Client: How does a small helical binder cover a long, largely hydrophobic surface while satisfying the charges and backbone groups scattered along it? The target is segregation and condensation protein B from Alteromonadales.

Target sequence: MSSQKKQKLQINPDQLKQLIEASLFVLGKMVSIKSLKETVLVSFSVTRVKIKAAIEELQQDYQGRGVELVSVAGGYRFQTIEALSPYLQPLWQEKAAKYSRATLETLAVIAYRQPVTRGDIEFVRGVAVSSHTIKSLTDRQWIKTVGHKEVPGRPALYATTTDFLAYFGLERLADLPPLTDTESLEALFSNVNSSSDSNEETGSENTLNTEESTNE

Starting 72-residue minibinder: MPESPDDRREREGREFVRAALLGLAIARARHVRRLFRESLHDPGYALYFDLLIFLEAAFGEDVRREFRRFFR

Predicted complex (target, then binder):
């Protein structure tokens, strides 16, 4: 496709709405108004006000359907309505395979103490570690064998993989949260947007303009 | 009141495992939240339920209230 012209084309409200709808559908992810202006709308003379109005109209069009158009964190996306979640769960059943606590604990020990043998894991956990647990982690490609310990039996040494790093959003293993920071569930909720004021008192300030919590 | 060496080892192991598990949960939750703020994935159904299943398996059902706050 040739690049856009220097002059901007006109777009009527119906065409704008269609192009935004198609863009959200094709991308399957959150999209900002800025991104729309810089990509699919770059050739058109259109304001943020008109784009926002088109999005609001799309939101109305999707009332009563199985999907909704929502505003999230500076952008917009389609998502399924929450009431359907129980019926949709089987579509992801294979991908969101049931986690056992034993499997997650075993993974955690490997992540922070690698390279380790099954015996090393059992020593830390205080219980036997089944071959099913190891196979489950290997089949998910979260762990791999990286060698053998030089003791009788030469047991396999396990470590995490690049797929493990990708799943947990880590650039490198050293980016794992320090164990000293993991004393409470509150650590799960630390904000990426860390002004020191909001960081301290803040459960409410993370909320999307929730007025009662910010009213003073 | 010193505990026996075996009792200390078991306690220290449990403490380590819980801290490590929380560390994985923190990493995953932060990653999912970044995906909600970025345009690369539909963070919708699959990511939400995978994280919820992970957290409930690790910490039990009480985590649901805190989870909702995280994604509000």
């Amino acid at each position: 496709m040739s690049s856009q012209k220097k002059q901007k084309l006109q777009i009527n409200p119906d065409q704008l709405k269609q192009l935004i709808e198609a863009s959200l559908f094709v991308l399957g992810k959150m999209v900002s108004i800025k991104s729309l202006k810089e990509t699919v709308l770059v050739s058109f003379s259109v304001t943020r006000v008109k784009i926002k109005a088109a999005i609001e109209e799309l939101q109305q069009d999707y009332q009563g359907r199985g999907v909704e158009l929502v505003s999230v964190a500076g952008g917009y996306r389609f998502q399924t309505i929450e009431a359907l979640s129980p019926y949709l769960q089987p579509l992801w059943q294979e991908k969101a395979a049931k986690y056992s606590r034993a499997t997650l604990e075993t993974l955690a020990v490997i992540a922070y103490r690698q390279p380790v043998t099954r015996g090393d894991i059992e020593f830390v956990r205080g219980v036997a570690v089944s071959s099913h647990t190891i196979k489950s982690l290997t089949d998910r490609q979260w762990i791999k064998t990286v060698g053998h310990k030089e003791v009788p039996g030469r047991p396999a040494l396990y470590a995490t993989t690049t797929d493990f790093l990708a799943y947990f959003g880590l650039e490198r293993l050293a980016d794992l949260p320090p164990l000293t920071d993991t004393e409470s569930l509150e650590a799960l909720f630390s904000n990426v947007n860390s002004s020191s004021d909001s960081n301290e008192e803040t459960g409410s300030e993370n909320t999307l303009n929730t007025e009662e919590s910010t009213n003073e | 009141m010193p505990e026996s060496p075996d009792d200390r080892r078991e306690r220290e192991g449990r403490e380590f495992v819980r801290a490590a598990l929380l560390g994985l949960a923190i990493a995953r939750a932060r990653h999912v939240r970044r995906l909600f703020r970025e345009s690369l994935h539909d963070p919708g159904y699959a990511l939400y339920f995978d994280l919820l299943i992970f957290l409930e398996a690790a910490f039990g059902e009480d985590v649901r209230r805190e989870f909702r706050r995280f994604f509000r």

Consultant: We can compare each variant with the working design, the best one so far. All structures and changes in binding here come from computation, not measurement.

Client: What does D42T do in helix 2?

Consultant: It is predicted to leave binding about the same. The binder's Asp42 makes a backbone hydrogen bond with target Gly28, whereas threonine only grazes target Trp92. Neutral mutations like this are not kept.

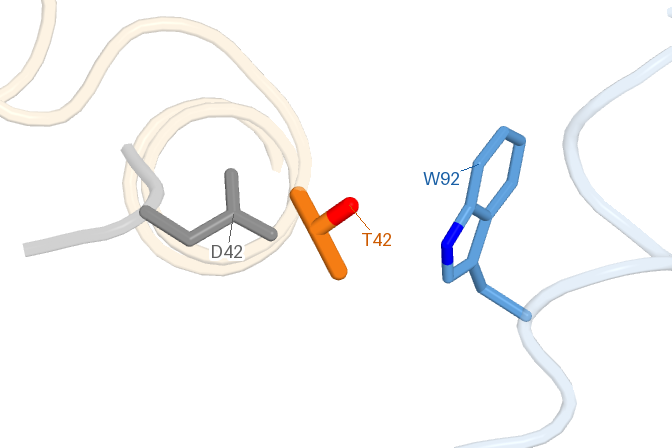
D42T near target Trp92, with the old binder overlaid on the new pose; the old side chain is gray, the new orange and target residues blue. Throughout, dashed lines are the polar contacts of just the one model drawn; the text follows the consensus of the predictions, so the two can differ.

Client: And R9P, in helix 1?

Consultant: Predicted binding hardly changes. Proline gives up arginine's contact with target Phe123 and the binder shifts, which suggests that contact contributes little.

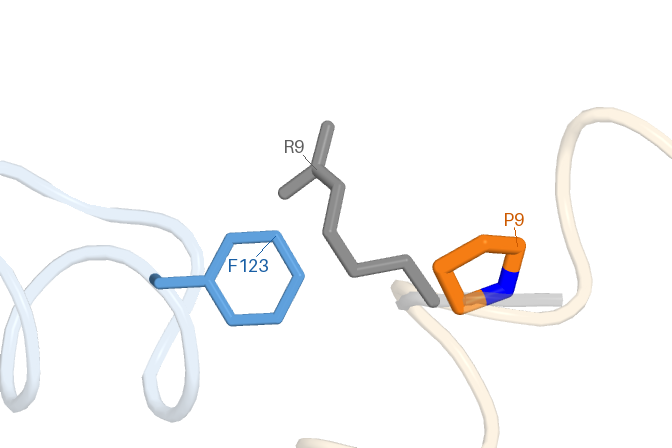
R9P beside target Phe123.

Client: What about adding a hydroxyl in helix 2 with F49Y?

Consultant: No real change in binding is predicted. The ring moves from target Ser85 to Trp92 and Gln93 as the pose adjusts, apparently an even trade.

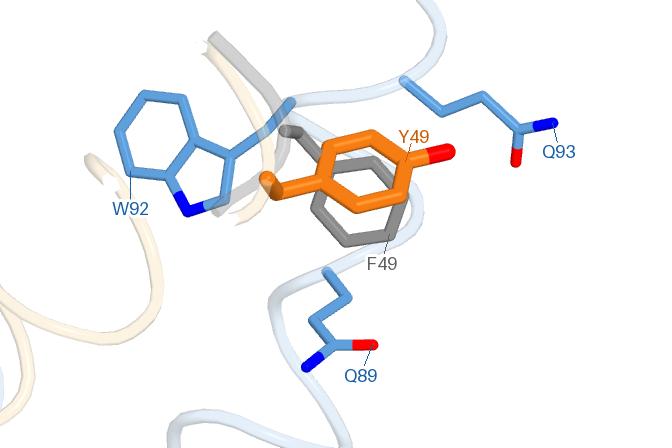
F49Y with target Gln89, Trp92 and Gln93, the old binder overlaid.

Client: How does D50E fare next door?

Consultant: Binding is predicted to hold steady. Glutamate keeps aspartate's hydrogen bonds to target Tyr99 and Tyr167, so either acid seems to serve. A new salt bridge from binder Arg68 to target Glu82 brings no evident gain.

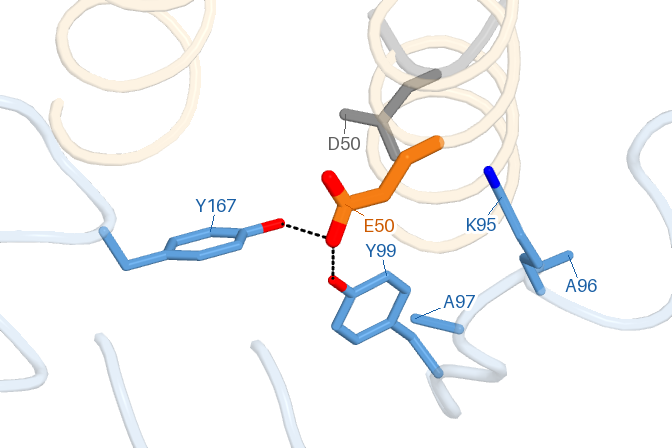
D50E with target Ala97, Tyr99 and Tyr167.

Client: What happens with I26E/H31R in helix 1?

Consultant: The pair is predicted to weaken binding and is dropped. The binder's Glu26 still touches target Pro177 but loses Leu188, while its Arg31 keeps histidine's contacts with target Ala166, Phe168 and Gly169. A charge beside nonpolar residues may be costly, but the pose also moves, and neither mutation can be blamed alone.

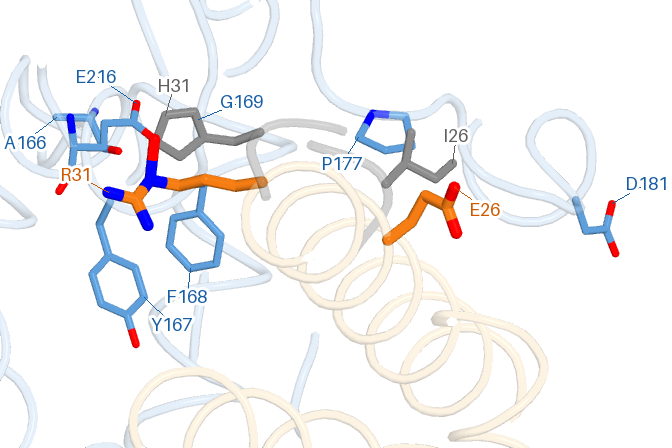
I26E/H31R with target Ala166, Phe168, Gly169 and Pro177.

Client: And F36Y, further along that helix?

Consultant: Predicted binding stays level. Phenylalanine rests against target Arg77 and tyrosine finds no lasting partner, so that contact looks dispensable.

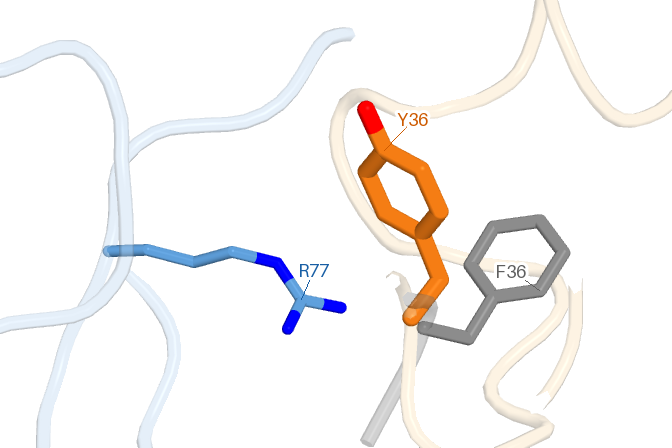
F36Y near target Arg77.

Client: What does D50P do?

Consultant: It is predicted to weaken binding. Proline loses the hydrogen bonds to target Tyr99 and Tyr167 and merely brushes Glu94. The binder's Arg28 and Phe54 also lose interactions with those tyrosines. Since glutamate is tolerated, the missing carboxylate is a plausible cause, though proline may also distort the helix.

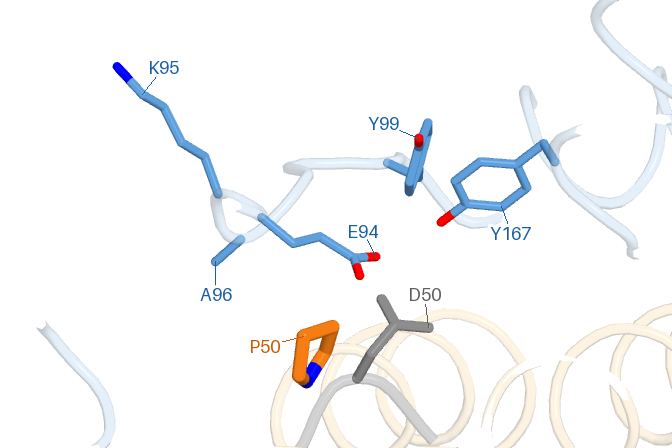
D50P with target Glu94, Tyr99 and Tyr167.

Client: How about H31S?

Consultant: This mutation is predicted to weaken binding. Histidine hydrogen-bonds to the backbone of target Ala166 and lies against Phe168 and Gly169. Serine scarcely reaches that surface, so it is probably too small.

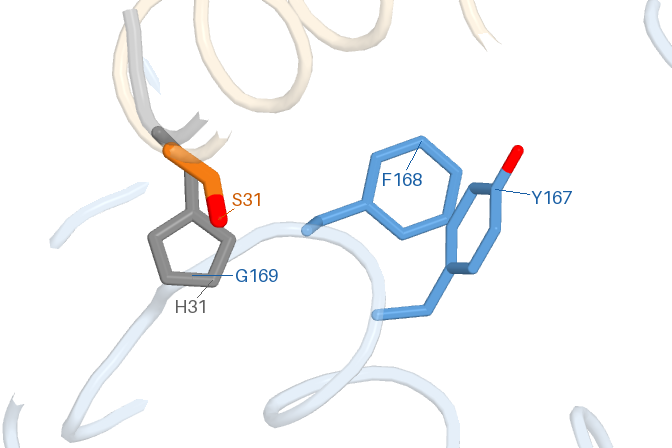
H31S with target Tyr167, Phe168 and Gly169, the old binder overlaid.

Client: What comes of F70R in helix 3?

Consultant: It is predicted to strengthen binding, and this variant becomes the working design. Phenylalanine touches target Leu188 and Phe189; arginine keeps Phe189 and adds a salt bridge to Glu186. Its hydrocarbon stem and charged tip seem suited to a greasy patch beside an acid. The binder's Arg33 also gains hydrogen bonds to the target backbone.

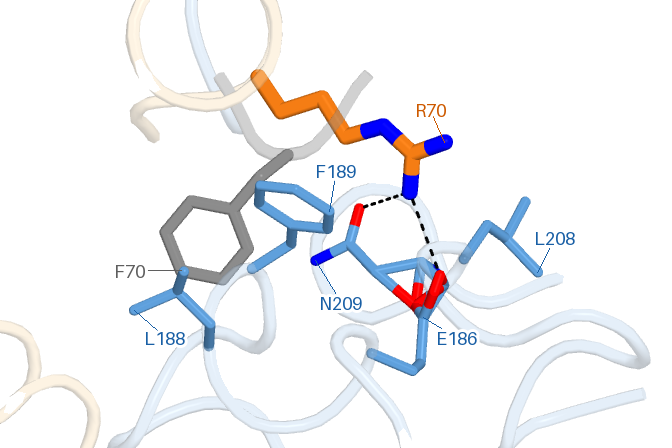
F70R with target Glu186, Leu188 and Phe189.

Client: And R28M, in helix 1?

Consultant: Binding is predicted to strengthen, so the mutation is carried forward. Methionine gives up arginine's hydrogen bond to the backbone of target Tyr167 but stays against that residue and Phe168. An uncharged chain plausibly suits these aromatics better. The pose shifts too, and binder His31 now bonds to the backbone of target Tyr167 and Gly169.

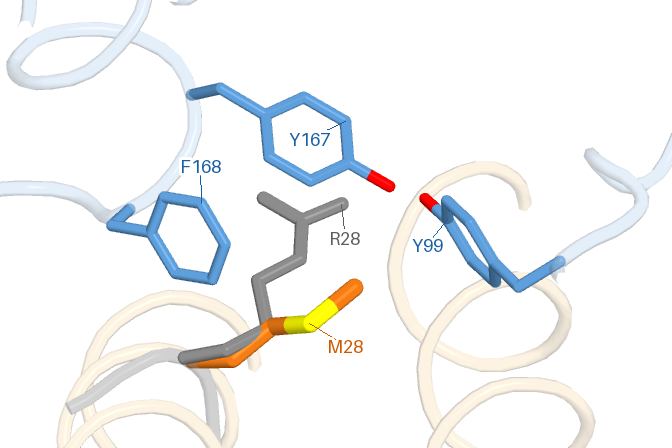
R28M with target Tyr99, Tyr167 and Phe168, the old binder overlaid.

Client: What about S39G/F49Y, which includes a loop position?

Consultant: Together they are predicted to strengthen binding, and both join the working design. The binder's Gly39 keeps serine's backbone hydrogen bond to target Gln79. Its Phe49 by now lies against target Gln89, Trp92 and Gln93, and tyrosine adds a hydrogen bond to Gln89. That bond or a more flexible loop could help, but F49Y alone is neutral in the starting design, so neither gets sole credit.

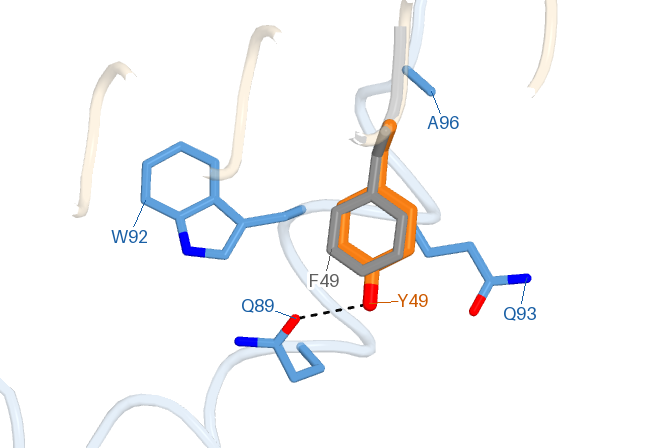
F49Y with target Gln89, Trp92, Gln93 and Ala96.

Client: How does F16Y/I53N fare, across helices 1 and 2?

Consultant: The prediction is essentially unchanged binding. The binder's Tyr16 gains a hydrogen bond to target Arg113 but loses Val109 and Tyr112. Its Asn53 exchanges contact with target Tyr99 for a bond to the Ala97 backbone. Polar gains may offset the lost packing.

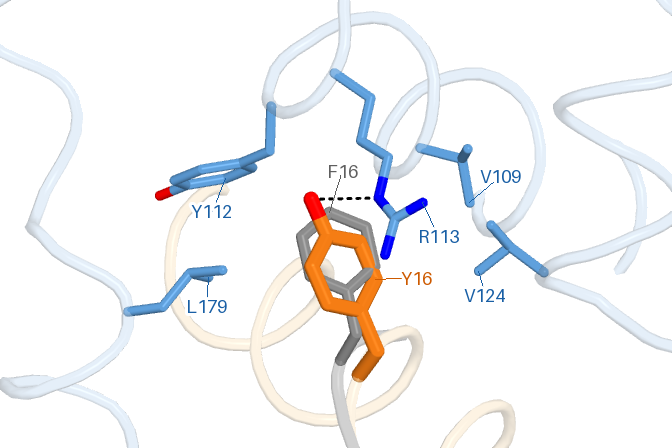
F16Y with target Val109, Tyr112 and Arg113.

Client: And I26E/I53N?

Consultant: This pair is predicted to make little difference to binding. The binder's Glu26 keeps target Pro177 but loses Ala187 and Leu188, while its Asn53 again bonds to target Ala97. Glutamate is therefore tolerable in this setting, which cautions against blaming it for the I26E/H31R result.

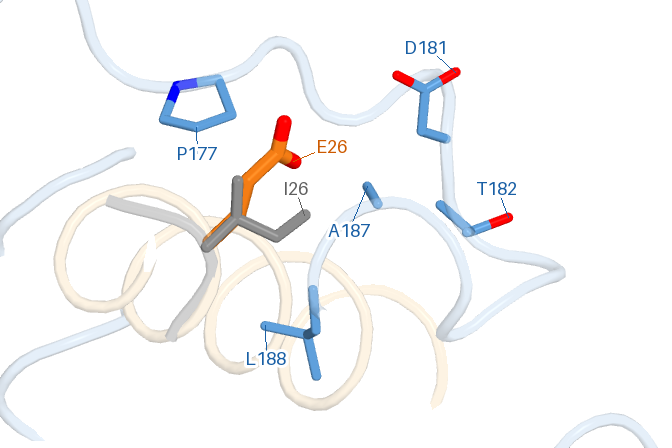
I26E with target Pro177, Ala187 and Leu188.

Client: What does F16Q do alone?

Consultant: Modelled binding stays about the same. Glutamine hydrogen-bonds to target Arg113, replacing the ring's broad contact with Val109, Tyr112, Arg113, Val124 and Leu179. The contacts do not fully explain why so much packing is expendable.

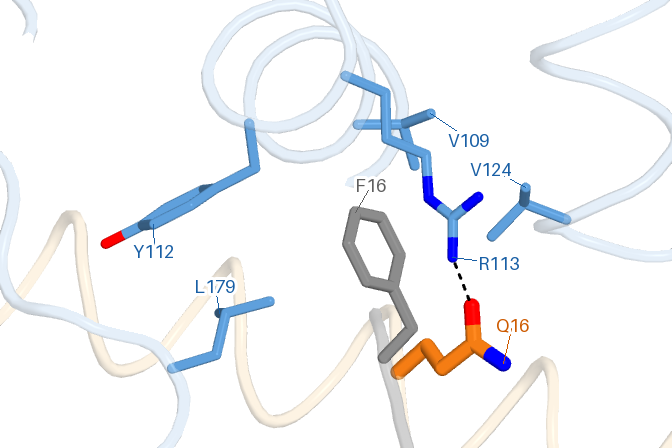
F16Q with target Val109, Tyr112, Arg113, Val124 and Leu179.

Client: What about R9E/H31F?

Consultant: Binding is predicted neither to strengthen nor to weaken. The binder's Glu9 only skims target Phe123. Its Phe31 loses histidine's bonds to the backbone but covers target Tyr167, Phe168 and Gly169. Given the serine result, a ring filling this space may matter more than those bonds.

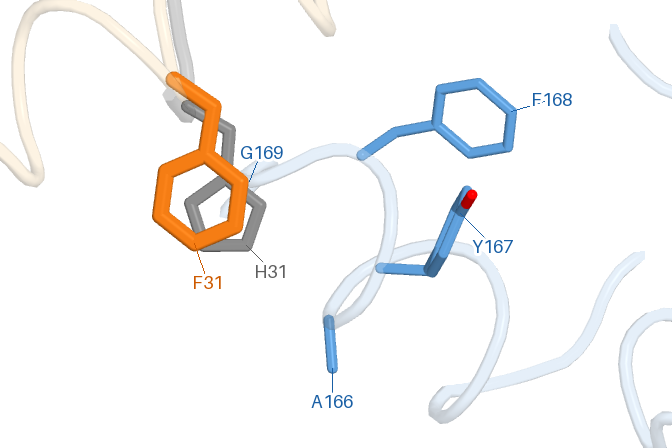
H31F with target Tyr167, Phe168 and Gly169.

Client: How does A20V/L40T do, in helix 1 and the loop?

Consultant: The combination is predicted to weaken binding. The binder's Val20 adds target Val109 to alanine's contacts with Ala108 and Tyr112, while binder Phe16 loses Val109 and Tyr112, which hints at crowding. In the loop, Thr40 keeps target Val72 but loses Arg77. Either mutation could be responsible.

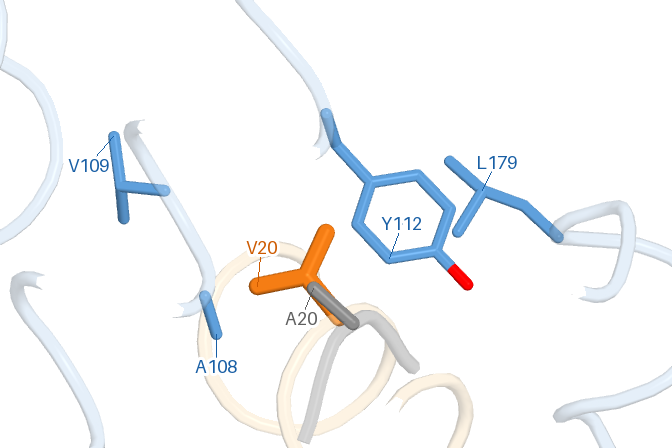
A20V with target Ala108, Val109 and Tyr112.

Client: And H41G, at the start of helix 2?

Consultant: Glycine there is predicted to weaken binding. Histidine sits against target Gln79 and Glu82 and hydrogen-bonds to Gln79 and the Thr80 backbone. Glycine retains only the main-chain bond to Gln79, and binder Asp42 loses its own. The side chain appears to anchor this polar patch, though glycine may also loosen the helix.

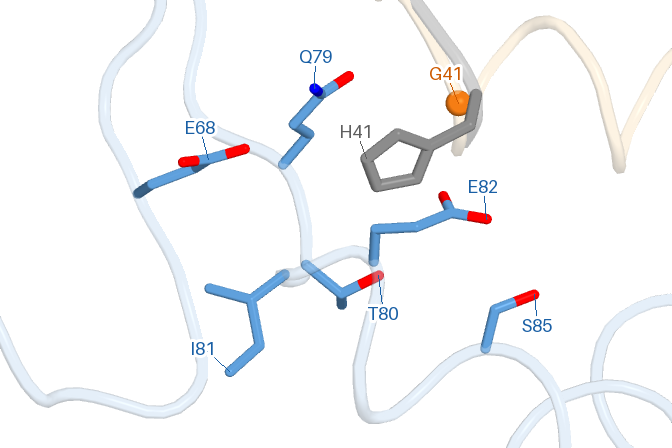
H41G with target Gln79, Thr80 and Glu82.

Client: Which design comes out best overall?

Consultant: The one carrying R28M/S39G/F49Y/F70R. It is predicted to bind far more strongly than the start, with a confidently modelled interface.

Final sequence: MPESPDDRREREGREFVRAALLGLAIAMARHVRRLFREGLHDPGYALYYDLLIFLEAAFGEDVRREFRRRFR

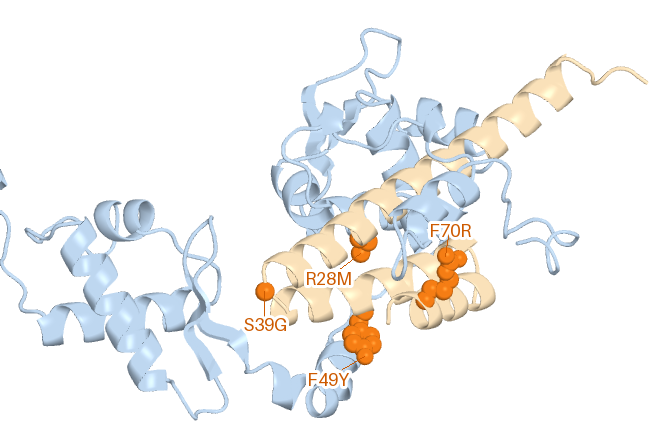
The final complex, with the target pale blue, the binder pale orange and side chains that differ from the start as orange spheres.

Client: So what does this target want from a binder?

Consultant: The predictions favor a nonpolar helix face flanked by polar anchors. The binder's Ala20, Leu21, Leu22 and Leu24 cover target residues including Ala108, Phe164 and Leu188, though the leucines are untested. Binder position 28 favors methionine over arginine against target Tyr167 and Phe168, and position 31 suits a ring.

Around that core, they favor the binder's His41 by target Gln79, an acid at 50 by target Tyr167, and arginine at 70 by target Glu186 and Phe189, along with binder Gly39 and Tyr49 as a pair. Binder positions 9, 16, 36, 42 and 53 tolerate the substitutions tried. The predictions argue against serine at 31, glycine at 41, proline at 50, and the pairs I26E/H31R and A20V/L40T.